Engineer: The target is Stress-response A/B barrel domain-containing protein: MELCLAINLRMEHHVYFWLNEDRQTDHDRVFFEKGIEALLLSPNVASSHWGKPAATPERTVTDHSFDYAISLKFDSIESHKSYQEGDPIHDEFISEFKEWWSKVLVMDLA

The starting nanobody is: QVQLVESGGGLVQPGGSLRLSCAASGRSFSTRNIGSMAWFRQAPGQGLEAVATIMLILGITYYADSVKGRFTISRDNSKNTLYLQMNSLRAEDTAVYYCAARSLRLRDFQYWGQGTLVTVSS

In silico complex, binder last:
Amino acid sequence: MELCLAINLRMEHHVYFWLNEDRQTDHDRVFFEKGIEALLLSPNVASSHWGKPAATPERTVTDHSFDYAISLKFDSIESHKSYQEGDPIHDEFISEFKEWWSKVLVMDLA
Amino acid sequence: QVQLVESGGGLVQPGGSLRLSCAASGRSFSTRNIGSMAWFRQAPGQGLEAVATIMLILGITYYADSVKGRFTISRDNSKNTLYLQMNSLRAEDTAVYYCAARSLRLRDFQYWGQGTLVTVSS
């Protein structure tokens, strides 16, 4: 494999989830959290963090209305593509949980 | 191209146990096409209820509140068989139990067995 294909084009993939009103029970939330934890074990993901809105002060620019967020680091744009396309861990997460959220927001940075 | 056949149903007294089996066959049953399997049940005059789900790739399980702690979903990789261990059975568990499978990227379960009857009665 050529070295230029492995050069560090690191990127971060941040996803914010708003769950449906009928998915707000403790039982459903725990299951969604287990799904997130399993998703973050994808071999395409270099490192990760997930959480709920932090107990920081409300400001006019603060949006604590989401239910969950994940932050994924990829060693390259190619690893991100492999995660998005054909990763069975990602695909199973989507199959189970896509209908659980009313809104999702993605912010990618490099 | 997935075939599911349930077995293990029958008559049992309250407090008893049964183990249901679902034999799965067909081309590419493993992880290529099937991401999740589940047990559903339908009591007389009632709608279909999801009882337990196993996500084969993520390796996690989900149980309806009505059966949590009493039922256990599991699978035998060597035989392509899904199980439902039902303990501490109650009259309200009486139903036809169905095995179902769902392909990756699809929302709905596409493959269903014919069902096996479980009757809990003294």
């Amino acid at each position: 494999m050529e070295l230029c294909l492995a050069i560090n084009l690191r990127m971060e993939h941040h996803v914010y989830f708003w769950l449906n009103e009928d998915r707000q029970t403790d039982h459903d939330r725990v299951f969604f959290e287990k799904g997130i934890e399993a998703l973050l074990l994808s071999p395409n993901v270099a490192s990760s963090h997930w959480g709920k809105p932090a107990a920081t002060p409300e400001r006019t620019v603060t949006d604590h209305s989401f239910d969950y967020a994940i932050s994924l680091k990829f060693d390259s744009i190619e690893s991100h593509k492999s995660y998005q396309e054909g990763d069975p861990i990602h695909d199973e997460f989507i199959s189970e949980f896509k209908e659980w959220w009313s809104k999702v927001l993605v912010m990618d940075l490099a | 191209q997935v075939q599911l056949v349930e077995s293990g149903g029958g008559l049992v007294q309250p407090g008893g146990s049964l183990r249901l089996s679902c034999a799965a066959s067909g081309r590419s049953f493993s992880t290529r096409n099937i991401g999740s399997m589940a047990w559903f049940r339908q009591a007389p005059g009632q709608g279909l209820e999801a009882v337990a789900t196993i996500m084969l790739i993520l390796g996690i399980t989900y149980y309806a509140d009505s059966v949590k702690g009493r039922f256990t979903i599991s699978r035998d990789n060597s035989k392509n068989t899904l199980y439902l261990q039902m303990n501490s059975l109650r009259a309200e568990d009486t139903a036809v139990y169905y095995c179902a499978a769902r392909s990756l990227r699809l929302r709905d379960f596409q493959y269903w067995g014919q069902g096996t009857l479980v009757t809990v009665s003294s």

Analyst: Every structure and effect on binding here comes from computation, not experiment.

Engineer: What is the expected effect of R102S in the binder's CDR3?

Analyst: It is expected to diminish binding. Arg102 forms a salt bridge with the target's Glu96. The variant cannot be placed reliably, but a short, neutral serine presumably gives up that pairing.

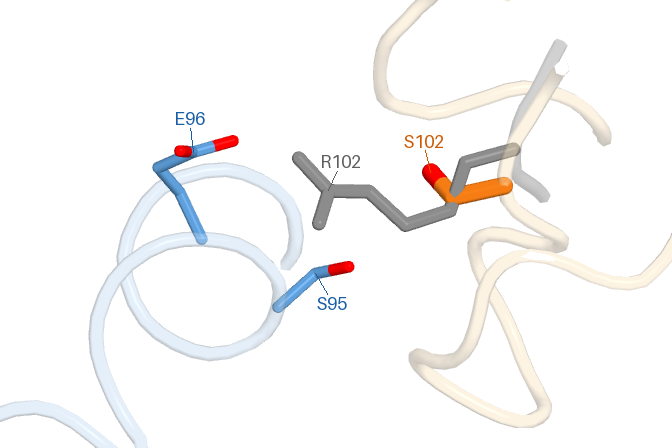
R102S beside target Ser95 and Glu96, with the old side chain gray, the new one orange and target residues blue. Only one of the repeated predictions is pictured each time, with dashes for its possible hydrogen bonds; the description keeps to bonds found in a majority of the models.

Engineer: Would M55Y/Y62K in CDR2 be worth keeping?

Analyst: No, predicted binding declines. Met55 rests against the target's Phe31, Glu92, Glu96 and Phe97, while binder Tyr62 touches target His27 and Phe31 and hydrogen-bonds to Asp28. The new contacts are uncertain, and neither substitution can be blamed alone.

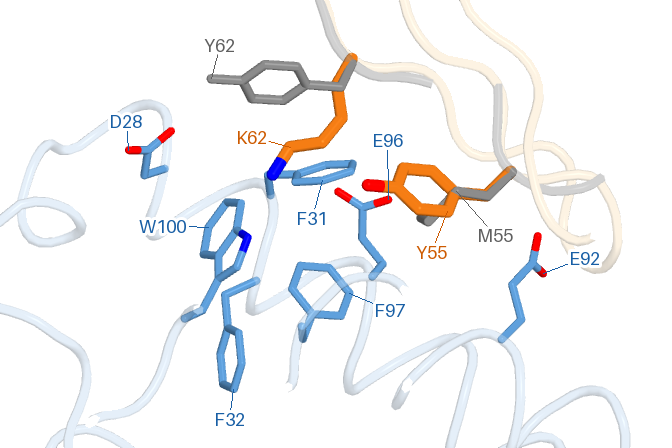
M55Y/Y62K laid onto the reference pose, near target Asp28, Phe31, Glu92, Glu96 and Phe97.

Engineer: Would binding suffer with Y62L/R107N?

Analyst: Yes, it is predicted to suffer. Leucine lacks Tyr62's ring and hydroxyl, and asparagine cannot reproduce the salt bridge from CDR3's Arg107 to target Glu99. No dependable pose emerges, and the two effects are not separated.

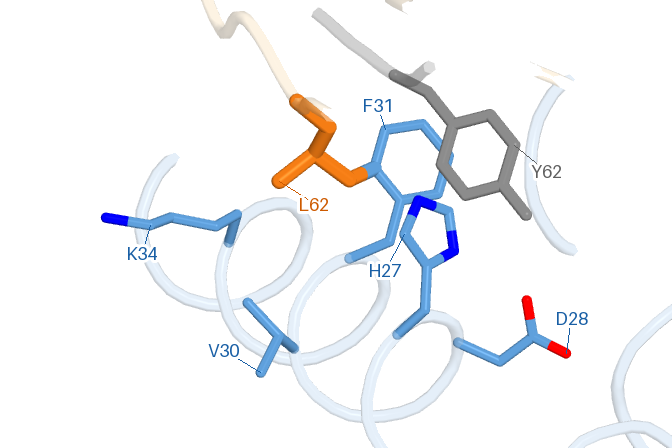
Y62L near target His27, Asp28 and Phe31.

Engineer: Weaker or stronger with I57V in CDR2?

Analyst: Neither, as modelled, so the reference, our best design so far, stays. Like isoleucine, valine lies against target Pro88, Ile89 and Glu92 and makes a backbone hydrogen bond to Glu92. The extra carbon seems dispensable.

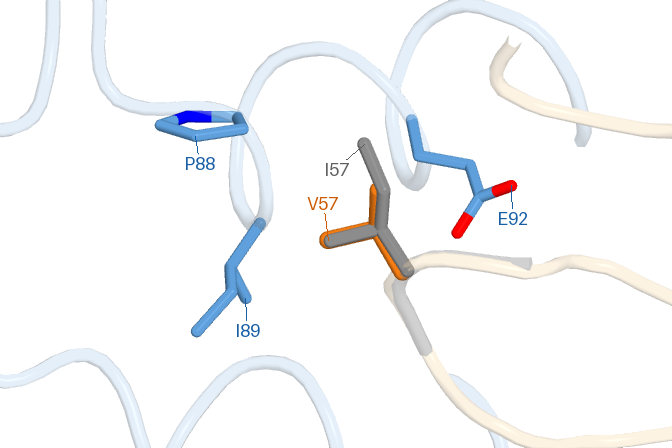
I57V beside target Pro88, Ile89 and Glu92.

Engineer: What should I expect from I57L?

Analyst: Weaker predicted binding. Leucine moves the side chain's branch outward, which might fit less well against target Pro88 and Ile89, though there is no trustworthy pose to show it.

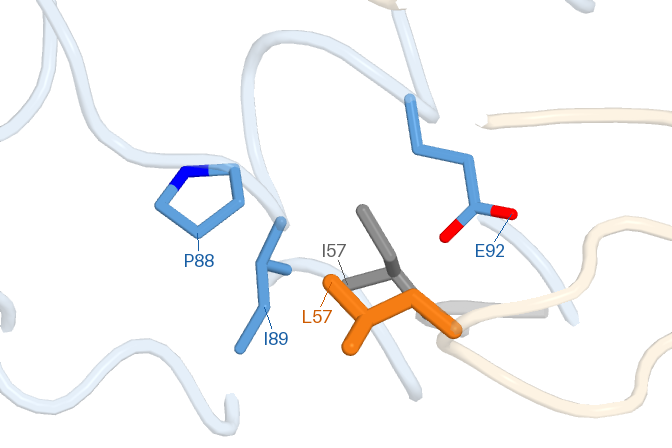
I57L beside target Pro88, Ile89 and Glu92.

Engineer: Is Y62F worth adopting?

Analyst: No, computed binding declines. Only the hydroxyl is removed, so although the variant's placement is unresolved, the hydrogen bond to target Asp28 probably matters.

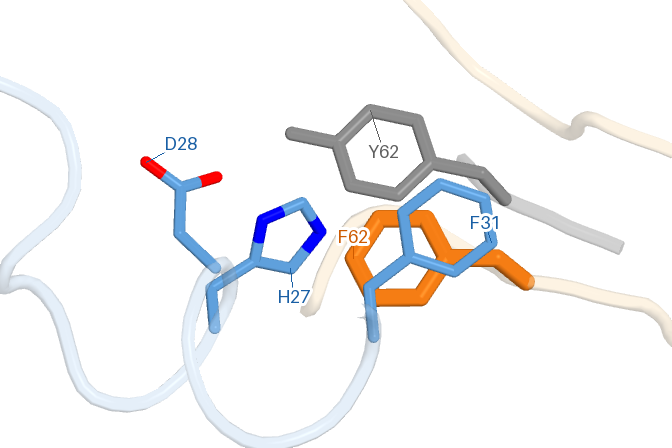
Y62F near target His27, Asp28 and Phe31.

Engineer: Would G35F in CDR1 hurt binding?

Analyst: Yes, according to the prediction. The binder's Gly35 only grazes target Glu92. There may be no room for a bulky ring here, but the variant's geometry is uncertain.

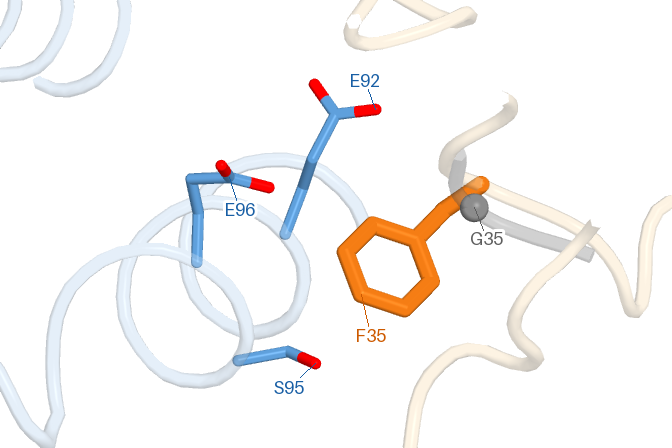
G35F near target Glu92, Ser95 and Glu96.

Engineer: Weaker or stronger with L56F/L58K in CDR2?

Analyst: Much weaker, as predicted. Both leucines make backbone hydrogen bonds to target Glu92, and Leu58 also nestles against target Ala38, Ile89 and Glu92. Burying lysine's charge there could be costly, but no reliable pose emerges and the phenylalanine may contribute too.

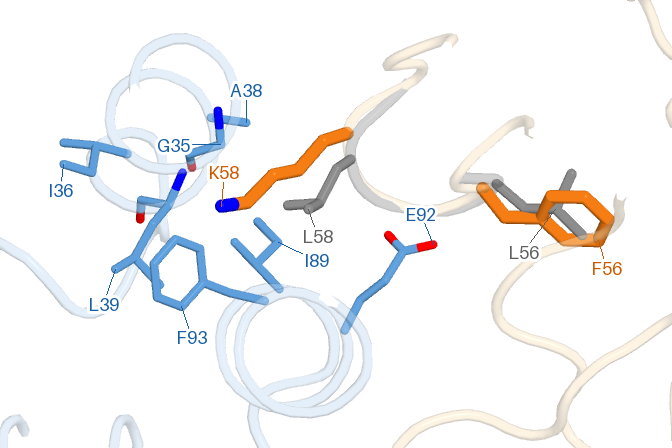
L56F/L58K laid onto the reference pose, near target Ala38, Ile89, Glu92 and Phe93.

Engineer: What effect is expected from R102H?

Analyst: It is expected to diminish binding. The new contacts are unresolved, but histidine is shorter than arginine and mostly neutral. Like serine, it probably cannot maintain the salt bridge to target Glu96.

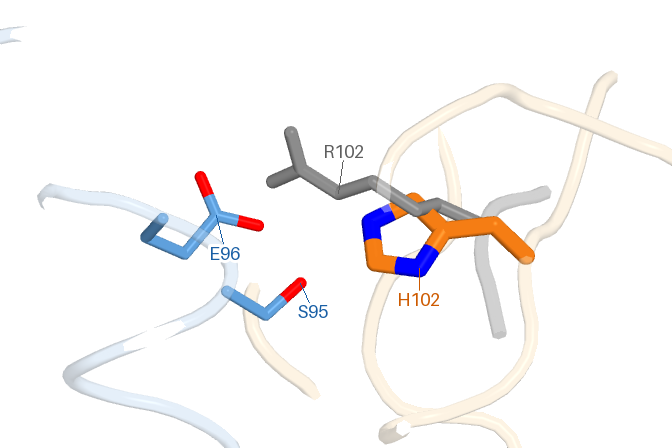
R102H beside target Ser95 and Glu96.

Engineer: Would R107D be worth keeping?

Analyst: Not especially; predicted binding barely changes, and the reference stays. The salt bridge to target Glu99 gives way to two nearby negative charges, but the aspartate pairs with target Lys98, which may compensate.

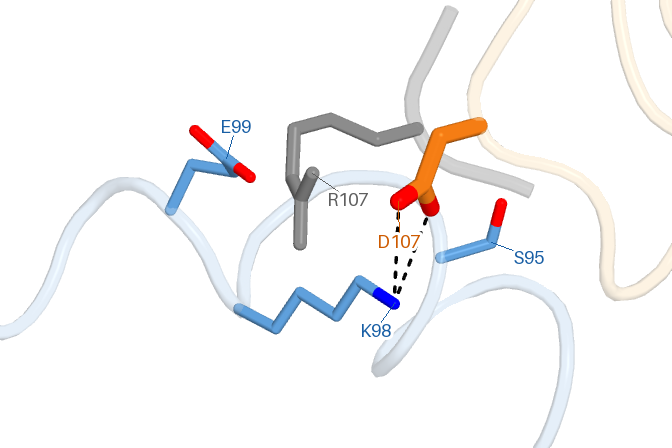
R107D near target Ser95, Lys98 and Glu99.

Engineer: Would binding suffer with M55F/S103R?

Analyst: No, it is predicted to improve, and this becomes the reference. Phe55 keeps methionine's contacts with target Phe31, Glu92 and Glu96, but not Phe97. In CDR3, Ser103 only brushes target Ser95, and arginine finds no stable partner.

Elsewhere, binder Leu56 and Arg105 lose their backbone hydrogen bonds to target Glu92 and Ser95 respectively, and binder Leu58 leaves target Ile89. The contacts do not explain the gain, and neither substitution can claim it alone.

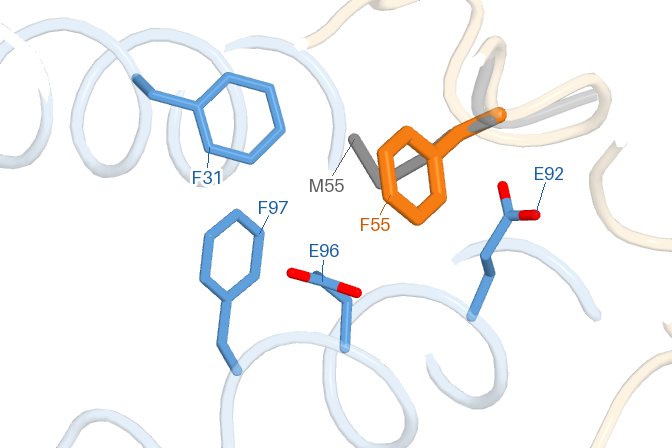
M55F among target Phe31, Glu92, Glu96 and Phe97.

Engineer: Weaker or stronger with F55I?

Analyst: Far weaker in the prediction, with no settled pose. The ring that lies against target Phe31, Glu92 and Glu96 is gone, and isoleucine, shorter and branched near the backbone, probably fills that space poorly.

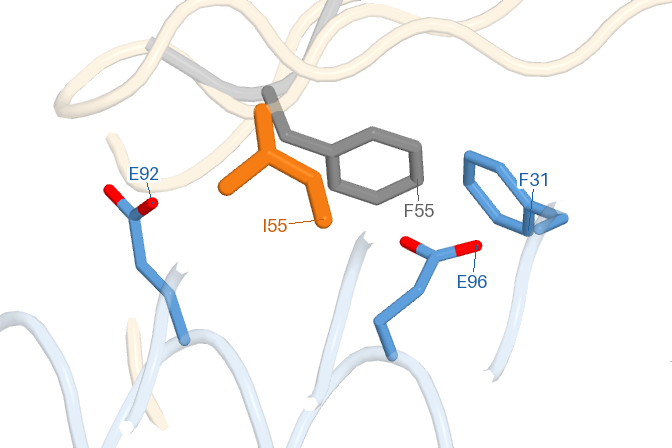
F55I near target Phe31, Glu92 and Glu96.

Engineer: What is the expected effect of I57Y?

Analyst: It is expected to enhance binding, and it joins the reference. Tyrosine loses contact with target Ile89 but keeps Pro88 and Glu92, including the backbone hydrogen bond. Binder Leu56 also regains its bond to Glu92, so the ring may help seat the loop.

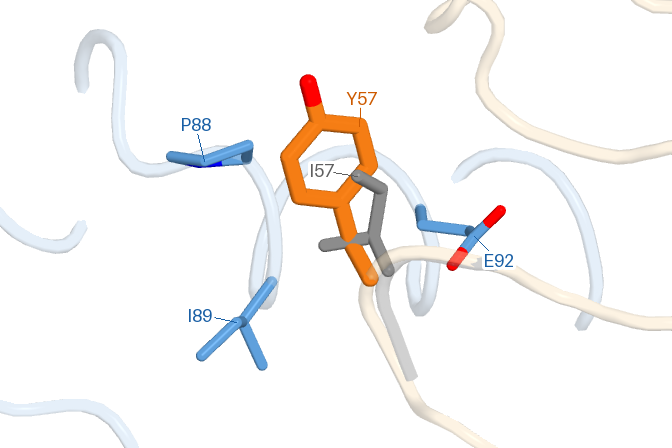
I57Y beside target Pro88, Ile89 and Glu92.

Engineer: Is Y57W/R105N worth adopting?

Analyst: No, modelled binding declines. Tryptophan retains tyrosine's contacts. In CDR3, Asn105 still touches target Asp91 but lacks arginine's salt bridge to it. That loss is a plausible cause, though a cost from the larger ring cannot be excluded.

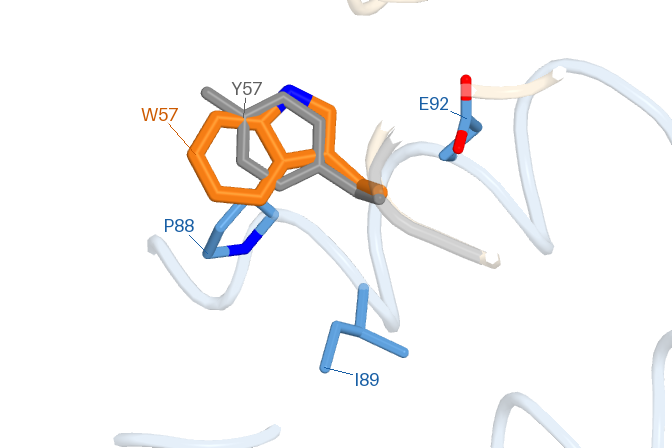
Y57W beside target Pro88, Ile89 and Glu92.

Engineer: Would F55V hurt binding?

Analyst: Yes, predicted binding drops sharply. The variant cannot be positioned with confidence, but it echoes isoleucine: a short, branched side chain seems unable to replace the ring against target Phe31, Glu92 and Glu96.

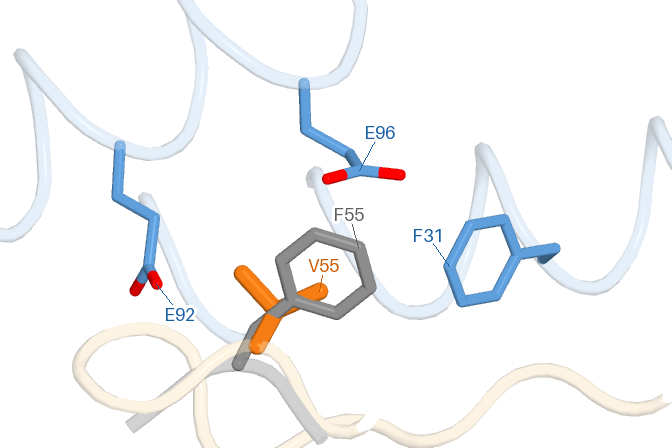
F55V near target Phe31, Glu92 and Glu96.

Engineer: Weaker or stronger with F55Y/Y57V?

Analyst: Neither, as computed, so the reference stands. Tyr55 keeps the ring's packing and adds a hydrogen bond to target Glu96, while Val57 keeps that position's contacts and adds target Ile89. Binder Leu106 gains a backbone hydrogen bond to target Ser95, as binder Leu56 loses its bond to Glu92. Gains and losses may cancel.

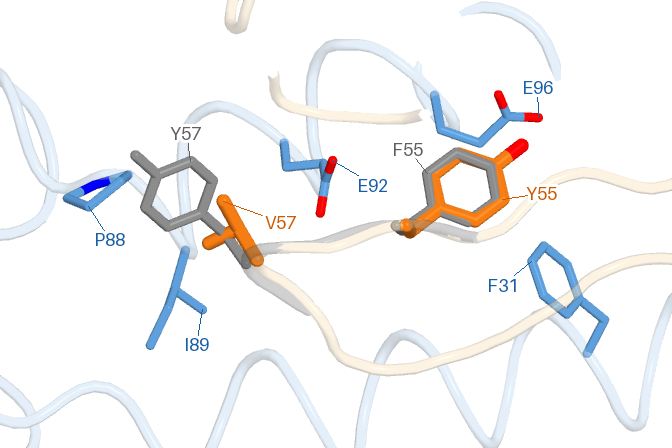
F55Y/Y57V near target Phe31, Pro88, Ile89, Glu92 and Glu96.

Engineer: What should I expect from Y62V/R105H?

Analyst: Weaker predicted binding. Val62 still touches target Phe31 but loses His27 and Asp28, and His105 meets target Asp91 without a salt bridge. Hydrogen bonds from framework Tyr63 and Asp65 to target His27 also disappear, as does binder Leu56's to Glu92. Either substitution could contribute.

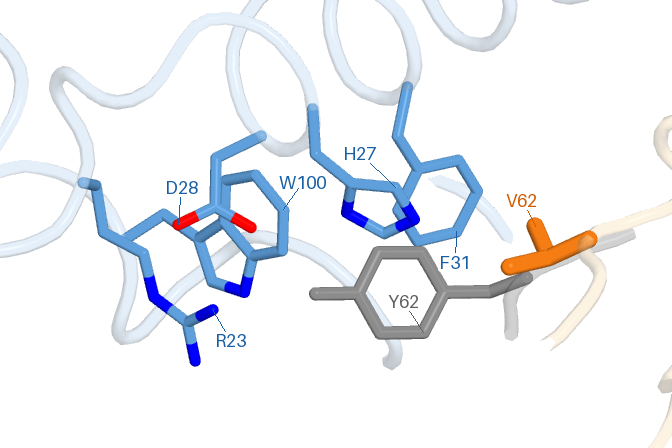
Y62V near target Arg23, His27, Asp28, Phe31 and Trp100.

Engineer: Which design ranks best overall?

Analyst: The one carrying M55F/I57Y/S103R. Its predicted binding is far better than the start's, with moderate confidence in the interface: QVQLVESGGGLVQPGGSLRLSCAASGRSFSTRNIGSMAWFRQAPGQGLEAVATIFLYLGITYYADSVKGRFTISRDNSKNTLYLQMNSLRAEDTAVYYCAARRLRLRDFQYWGQGTLVTVSS

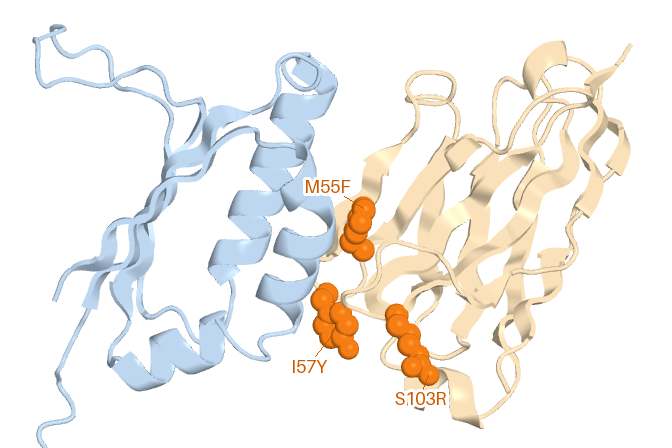
The final complex, with the target pale blue, the binder pale orange and side chains that differ from the start as orange spheres.

Engineer: What does this target want from a binder?

Analyst: The predictions favor a CDR2 that lays aromatic and nonpolar side chains on the target's helices, with backbone hydrogen bonds to target Glu92. That means binder Phe55 against target Phe31, Tyr57 against target Pro88, and Tyr62 with its hydroxyl reaching target Asp28. Tyrosine at 55 is tolerated, at least alongside Val57.

In CDR3, they favor Arg102 facing target Glu96 and, less certainly, Arg105 facing target Asp91, while position 107 accepts aspartate. They argue against isoleucine or valine at binder position 55, leucine at 57, phenylalanine at 35, replacing Tyr62, and the pair L56F/L58K.